Client: My target is a GIY-YIG nuclease family protein from Pseudomonas.

Its sequence is: MIDQSLLSGIASHFNRLAKQIEKLTFESEMKASIPFSAIHKNCLEEHMKELQAWVKSSPTRTSYIYRISTEDSTSCKQFYDAFSHAKSTKHEERAYARIHKESNIFYVGSSSSLMSRFKQHLGMGHKDTYAMHINRWLPDIEGELQIQVWRFSADVPAEVIQAVEDGLWTESNPMFGRKGAR

My starting minibinder, 68 residues long, is: SEKEFLEILEEAAKKVREAGPSEEEFQERFFDAVFKLPKLGLSPEEQRRLQDERFDKALAEYRAAQAQ

Modelled complex:
Amino acid sequence: MIDQSLLSGIASHFNRLAKQIEKLTFESEMKASIPFSAIHKNCLEEHMKELQAWVKSSPTRTSYIYRISTEDSTSCKQFYDAFSHAKSTKHEERAYARIHKESNIFYVGSSSSLMSRFKQHLGMGHKDTYAMHINRWLPDIEGELQIQVWRFSADVPAEVIQAVEDGLWTESNPMFGRKGAR
Amino acid sequence: SEKEFLEILEEAAKKVREAGPSEEEFQERFFDAVFKLPKLGLSPEEQRRLQDERFDKALAEYRAAQAQ
Repeated sequence: MIDQSLLSGIASHFNRLAKQIEKLTFESEMKASIPFSAIHKNCLEEHMKELQAWVKSSPTRTSYIYRISTEDSTSCKQFYDAFSHAKSTKHEERAYARIHKESNIFYVGSSSSLMSRFKQHLGMGHKDTYAMHINRWLPDIEGELQIQVWRFSADVPAEVIQAVEDGLWTESNPMFGRKGAR
Repeated sequence: SEKEFLEILEEAAKKVREAGPSEEEFQERFFDAVFKLPKLGLSPEEQRRLQDERFDKALAEYRAAQAQ
């Protein structure tokens, strides 16, 4: 039933959510970069060591929002074409994320198991997990993945985290993944 | 060598399974171990192929053990 009482309740909910977002702060931020050569050579551990230590420094059940991108836009078509081909042929039987328009922003997501999620995106996870699976299609060109991560308190409601992720997704226009992807 | 690499993968899978995790946790821990493995003279493509094959086997073994 859609009546004025229902509509008023919905509006009140969004007003509370907006106020929570306005006063929201993140606890910490981390940036990392991974050379494409490290992905091609399967030599990832040393390039992710600092990020892994930073993640371990936090209590369990922390929520992370992250964004994965490249340095510059000149190779966007090569990335788009390579991923599109891998997805359309289901290369190595992997579940590739949804594809959109060319962008130097690859992905926006959230996770409470950040390192595991990044390994999935890099292709170091199960084939049935929807992710980028980057090491399976990344062109043999020079460059780096840029990773930016925001850590939020465990007491931030999941709905607030989701709303912030959705906003970041919309602002970023990422090439891969669905809005609200984990 | 390939044999040495496979033995390390097999031992890692056994240790993770014996710890008694959920299926999701088993997968996460297996790939954490794989993430840290040395190259052992294998090409990246060979490493990925062997990791994928051993994971499929390890997952099947995990599921068989849980069905008991």

What is the site like?

Consultant: The binder's second and third helices meet a hydrophobic patch formed by the target's L44, M48 and M124, bordered by its polar and charged N42, K119, H126 and R136. All structures and binding outcomes here are computed predictions, not measurements.

Client: Round one changes the binder's F to V at position 31. What happens?

Consultant: It is computed to be highly favorable. On helix 2, F31 lies against the target's M124, G125 and H126, whereas V31 meets K119 and M124. The smaller side chain may let helix 3 settle closer, since the binder's F55 now reaches target G125 and its D56 hydrogen bonds to target H126. This becomes the parent sequence, the best so far and the basis for further substitutions.

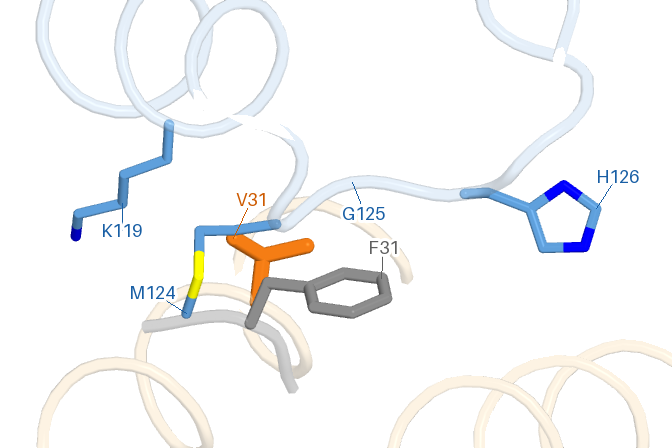
F to V at position 31, with the old side chain gray, the new one orange, and target K119, M124, G125 and H126 blue. The close-ups each come from a single predicted structure, whose polar contacts are dashed; only those that persist from model to model count as bonds in the text.

Client: What about V to W at position 34, F to L at position 35 and D to I at position 52?

Consultant: That is expected to be a much weaker binder, and is dropped. It has no reliable pose, so only the old contacts offer clues. The binder's V34 grazes target M124, F35 covers the hydrophobic patch, and D52 forms salt bridges with target R94 and R136. Crowding, poorer coverage or lost charge pairing could each contribute.

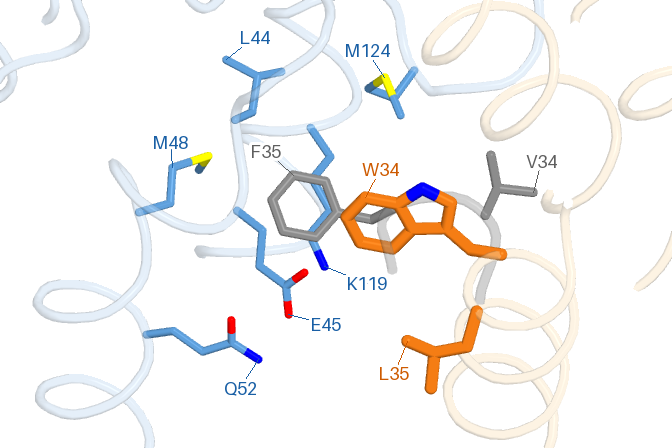
F to L at position 35 and V to W at position 34, overlaid on the parent's pose near target L44, M48 and M124.

Client: And E to Q at position 28, R to F at position 48 and Q to I at position 51?

Consultant: Together they are computed to be favorable, and join the parent sequence. On helix 3, R48 sits near the target's R136, also positive; F48 instead rests against target N42, N135 and R136. The binder's Q28 keeps contact with target S116 but loses a hydrogen bond to S113, while position 51 trades a faint touch on target N42 for one on M124. Relief of repulsion is plausible, though no substitution is isolated.

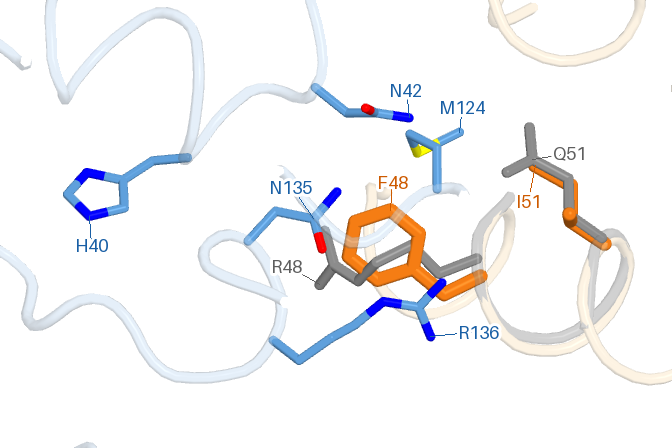
R to F at position 48 and Q to I at position 51, with target N42, M124, N135 and R136.

Client: How does F to D at position 35 fare?

Consultant: It is computed to be highly unfavorable, so F35 stays. The ring contacts the target's L44, E45, M48, K119 and M124; aspartate keeps only K119, forming a salt bridge. That pairing apparently cannot replace a broad nonpolar contact.

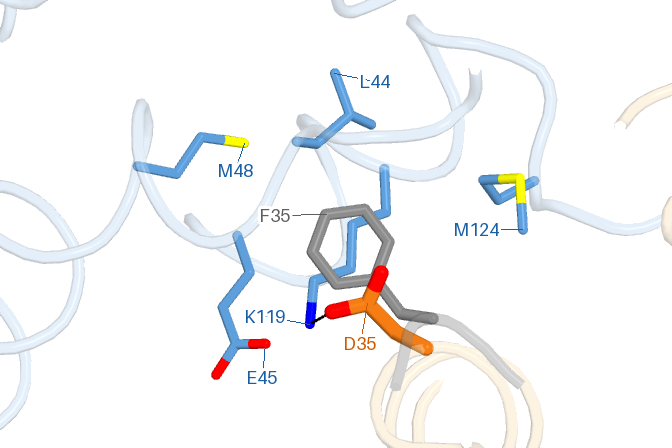
F to D at position 35, with target L44, E45, M48, K119 and M124.

Client: The next round has Q to R at position 28, F to H at position 35 and D to F at position 56.

Consultant: A much weaker binder is expected, and the parent sequence stands. The variant cannot be placed with confidence. Histidine may be too polar for the hydrophobic patch, and replacing the binder's D56 removes the group that bonds to target H126 and K127. Arginine near target S116 could also matter.

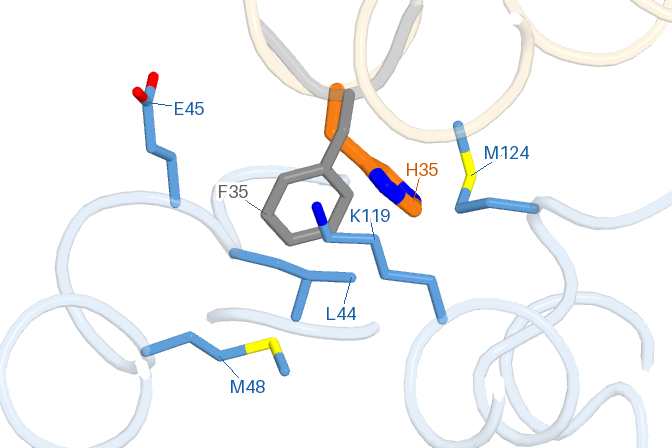
F to H at position 35, overlaid on the parent's pose near target L44, M48 and M124.

Client: What does K to S at position 39 do?

Consultant: It is computed to be about neutral, and is not kept. K39, in a binder loop, touches target N42 and C43 and hydrogen bonds to the N42 backbone. Serine makes no lasting contact, suggesting those interactions add little.

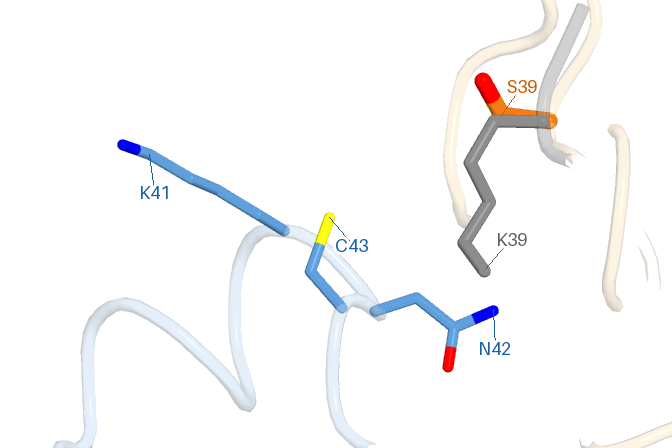
K to S at position 39, with target K41, N42 and C43.

Client: And D to Y at position 32, P to H at position 44 and F to Q at position 48?

Consultant: The set is computed to be highly unfavorable and is discarded. In the parent sequence, D32 pairs with target K119, P44 leans on target K41 and N42, and F48 lies against target N42, N135 and R136. The variant's pose is uncertain, and any of these could be disrupted.

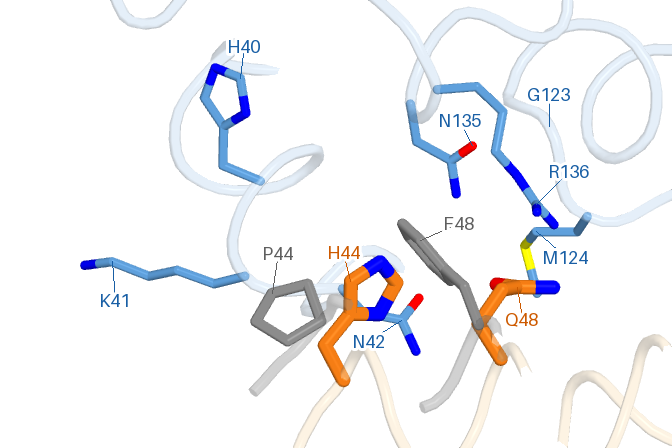
P to H at position 44 and F to Q at position 48, with target K41, N42, N135 and R136.

Client: What about F to Q at position 48 alone?

Consultant: This is expected to be a much weaker binder, so F48 remains. Glutamine keeps target R136 but loses N42 and N135, and new hydrogen bonds elsewhere do not compensate. Since glutamine is also uncharged, the ring probably contributes packing beyond simply avoiding repulsion.

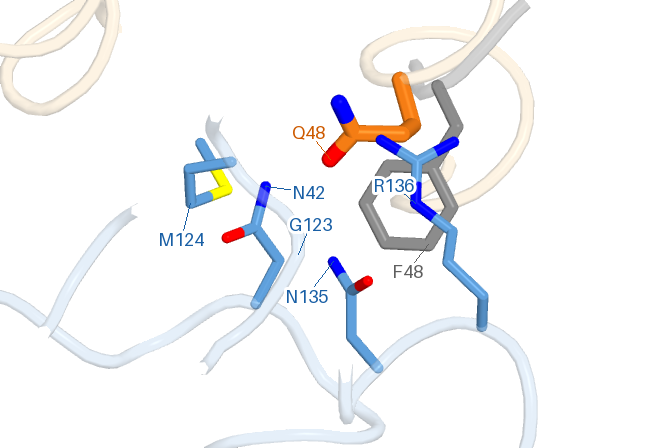
F to Q at position 48, with target N42, N135 and R136.

Client: How about Q to M at position 47?

Consultant: That substitution is computed to be unfavorable and is left out. Q47, on helix 3, hydrogen bonds to target N42, which methionine only brushes. The amide seems to suit this polar partner better.

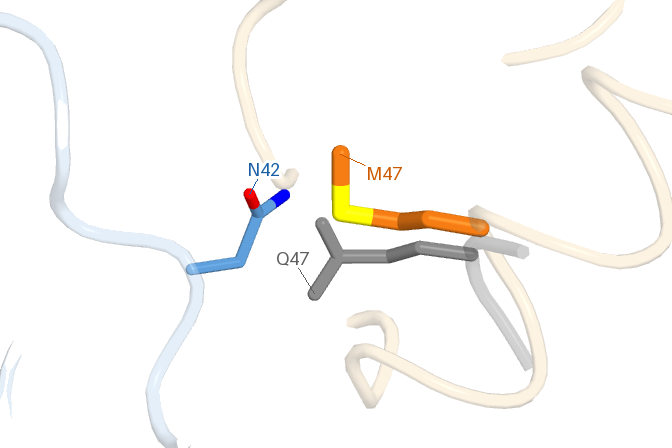
Q to M at position 47, beside target N42.

Client: What comes of Q to L at position 27 and K to E at position 36?

Consultant: The result is expected to be a stronger binder, and becomes the parent sequence. On helix 2, Q27 hardly reaches target H126 and T129, while leucine settles against H126. Position 36 touches target E45 either way. The binder's Q28 also gains a hydrogen bond to target S113, and its V31 adds target S116 and G125. Closer packing may explain the gain, but neither substitution can be credited alone.

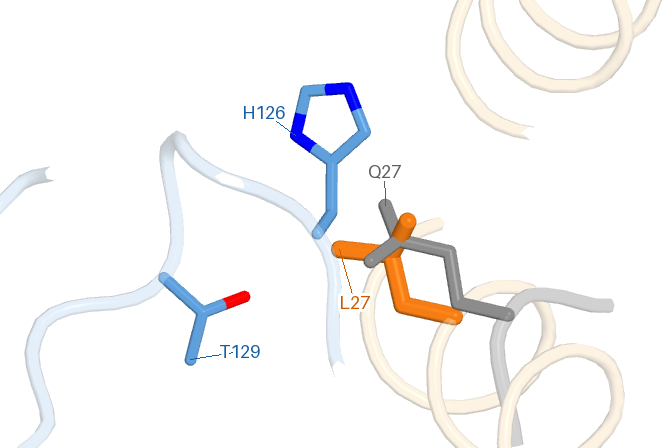
Q to L at position 27, with target H126 and T129.

Client: And F to Y at position 55?

Consultant: It is computed to be unfavorable, so the parent sequence is unchanged. Either ring on helix 3 meets target G125 and H126. Tyrosine adds a hydrogen bond to the H126 backbone, while the binder's E36 loses contact with target E45. These contacts do not clearly explain the decline.

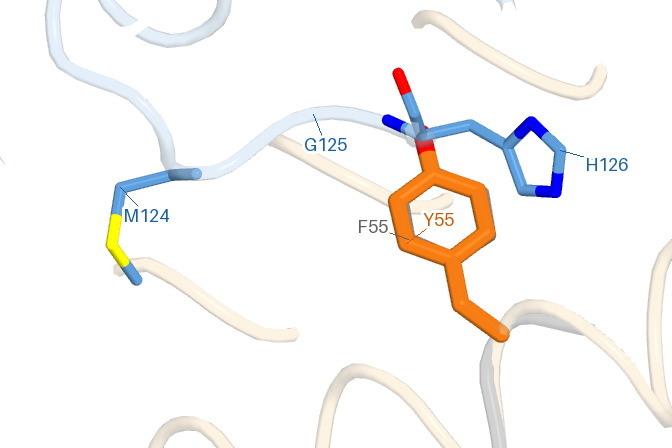
F to Y at position 55, with target M124, G125 and H126.

Client: Next are Q to H at position 28, V to L at position 31 and F to R at position 55.

Consultant: A much weaker binder is expected, and none is kept. The binder's H28 lacks the hydrogen bond to target S113, while L31 retains valine's partners. Its R55 bonds to the backbone of target M124 and G125 but brings positive charge near target R94, and its D56 loses the bonds to target H126 and K127. Repulsion and lost polar contacts may share the blame.

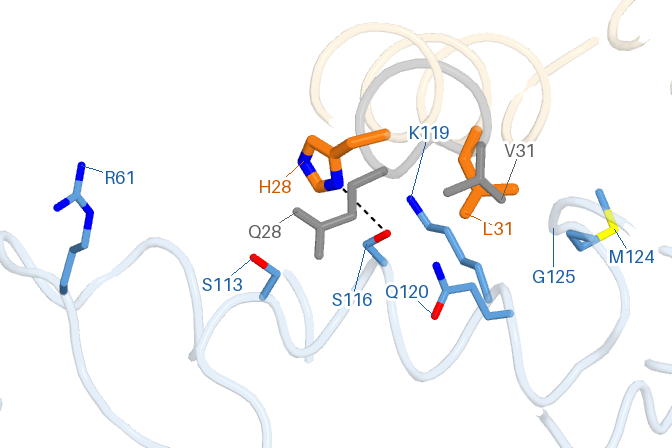
V to L at position 31 and Q to H at position 28, with target S113, S116, K119 and M124.

Client: What about E to K at position 36, D to S at position 56 and L to V at position 59?

Consultant: This round is computed to be highly unfavorable and is set aside. The binder's K36 only skims target E45, and V59 touches target H126 as leucine does. The clearest loss is at position 56, where short, neutral serine makes neither the hydrogen bond to target H126 nor the salt bridge to K127. That is a likely cause, though not isolated.

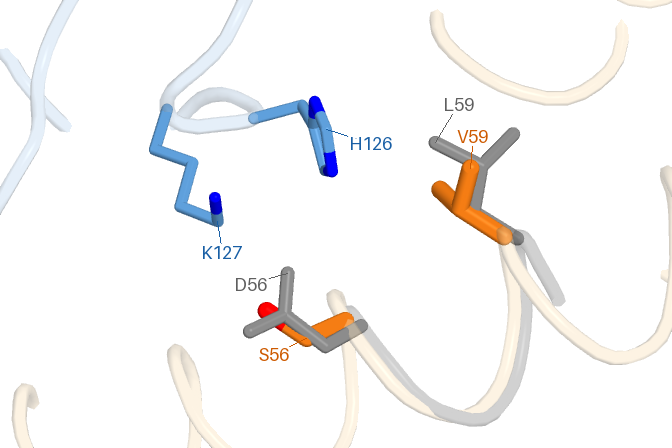
D to S at position 56 and L to V at position 59, with target H126 and K127.

Client: And V to F at position 31, F to L at position 35 and E to L at position 36?

Consultant: That is expected to be a much weaker binder, and the parent sequence holds. No dependable pose emerges. It reverses the favorable change at position 31, removes the ring lying on target L44 and M48, and alters the residue beside target E45, so several causes are possible.

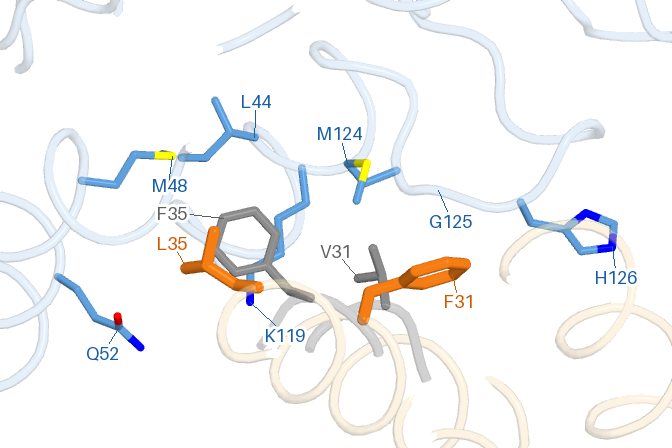
F to L at position 35 and V to F at position 31, with target L44, M48, K119 and M124.

Client: How about I to L at position 8, R to A at position 54 and F to Y at position 55?

Consultant: The combination is computed to be favorable and becomes the parent sequence. The binder's Y55 keeps the ring contacts with target G125 and H126 and hydrogen bonds to the M124 backbone. Positions 8, on helix 1, and 54, on helix 3, have no persistent target contact before or after. Since tyrosine alone is unfavorable, one or both presumably help indirectly, perhaps by adjusting how helix 3 sits.

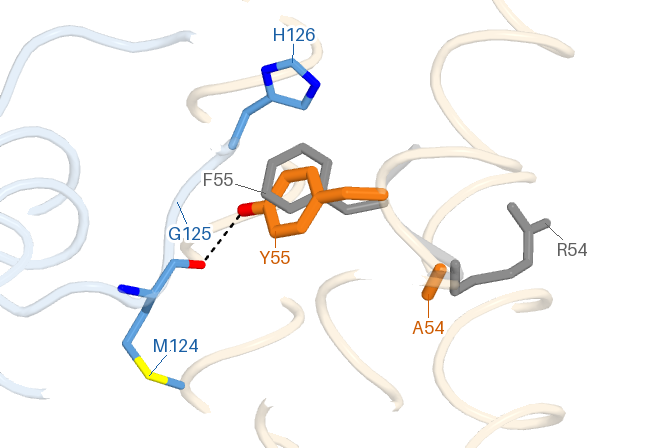
F to Y at position 55 and R to A at position 54, with target M124, G125 and H126.

Client: What of F to M at position 35, Q to H at position 47 and I to F at position 51?

Consultant: They are computed to be highly unfavorable together, and are not adopted. The binder's H47 preserves the hydrogen bond to target N42, and F51 meets target M124 more fully. Its M35 keeps target L44 and K119 and gains M124, but loses E45 and M48. Binder positions 27, 28 and 31 also shed contacts, suggesting helix 2 is less well seated.

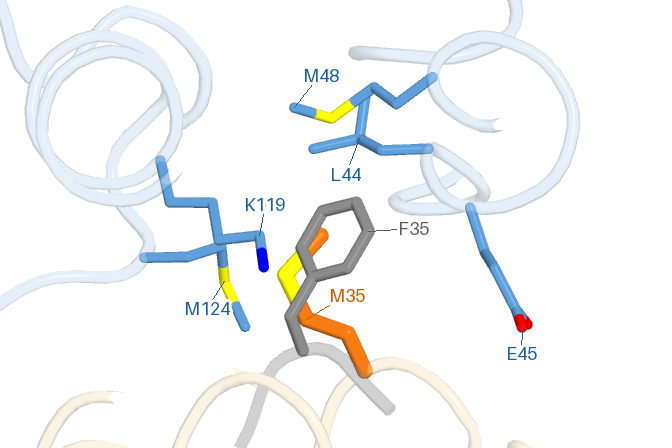
F to M at position 35, with target L44, E45, M48, K119 and M124.

Client: Which design is best overall?

Consultant: The current parent sequence, expected to be a much stronger binder than the start, with a confidently modelled interface. It carries forward L8, L27, Q28, V31, E36, F48, I51, A54 and Y55.

Its sequence is: SEKEFLELLEEAAKKVREAGPSEEEFLQRFVDAVFELPKLGLSPEEQFRLIDEAYDKALAEYRAAQAQ

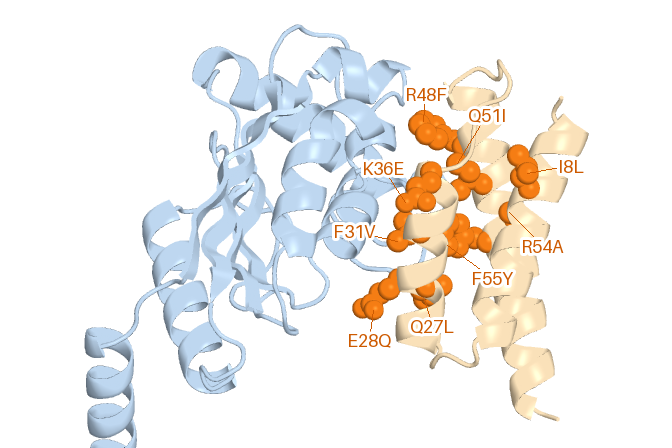
The whole final complex, with the target pale blue, the binder pale orange, and side chains that differ from the start as orange spheres.

Client: So what does this target want from a binder?

Consultant: Single substitutions give the firmest guidance. The predictions favor compact valine at position 31 near target M124, phenylalanine at 35 over target L44 and M48, an amide at 47 for target N42, and phenylalanine at 48 against target N135 and R136.

With less certainty, they favor leucine at 27 beside target H126, and aspartates at 32, 52 and 56, facing target K119, the R94 and R136 pair, and K127 respectively. Position 55 seems to suit an aromatic ring, with tyrosine favored only alongside the changes at 8 and 54.

They argue against polar replacements for the binder's F35 or F48, a bulky ring at 31, and probably positive charge beside the target's arginines or removal of the acids that pair with its basic residues.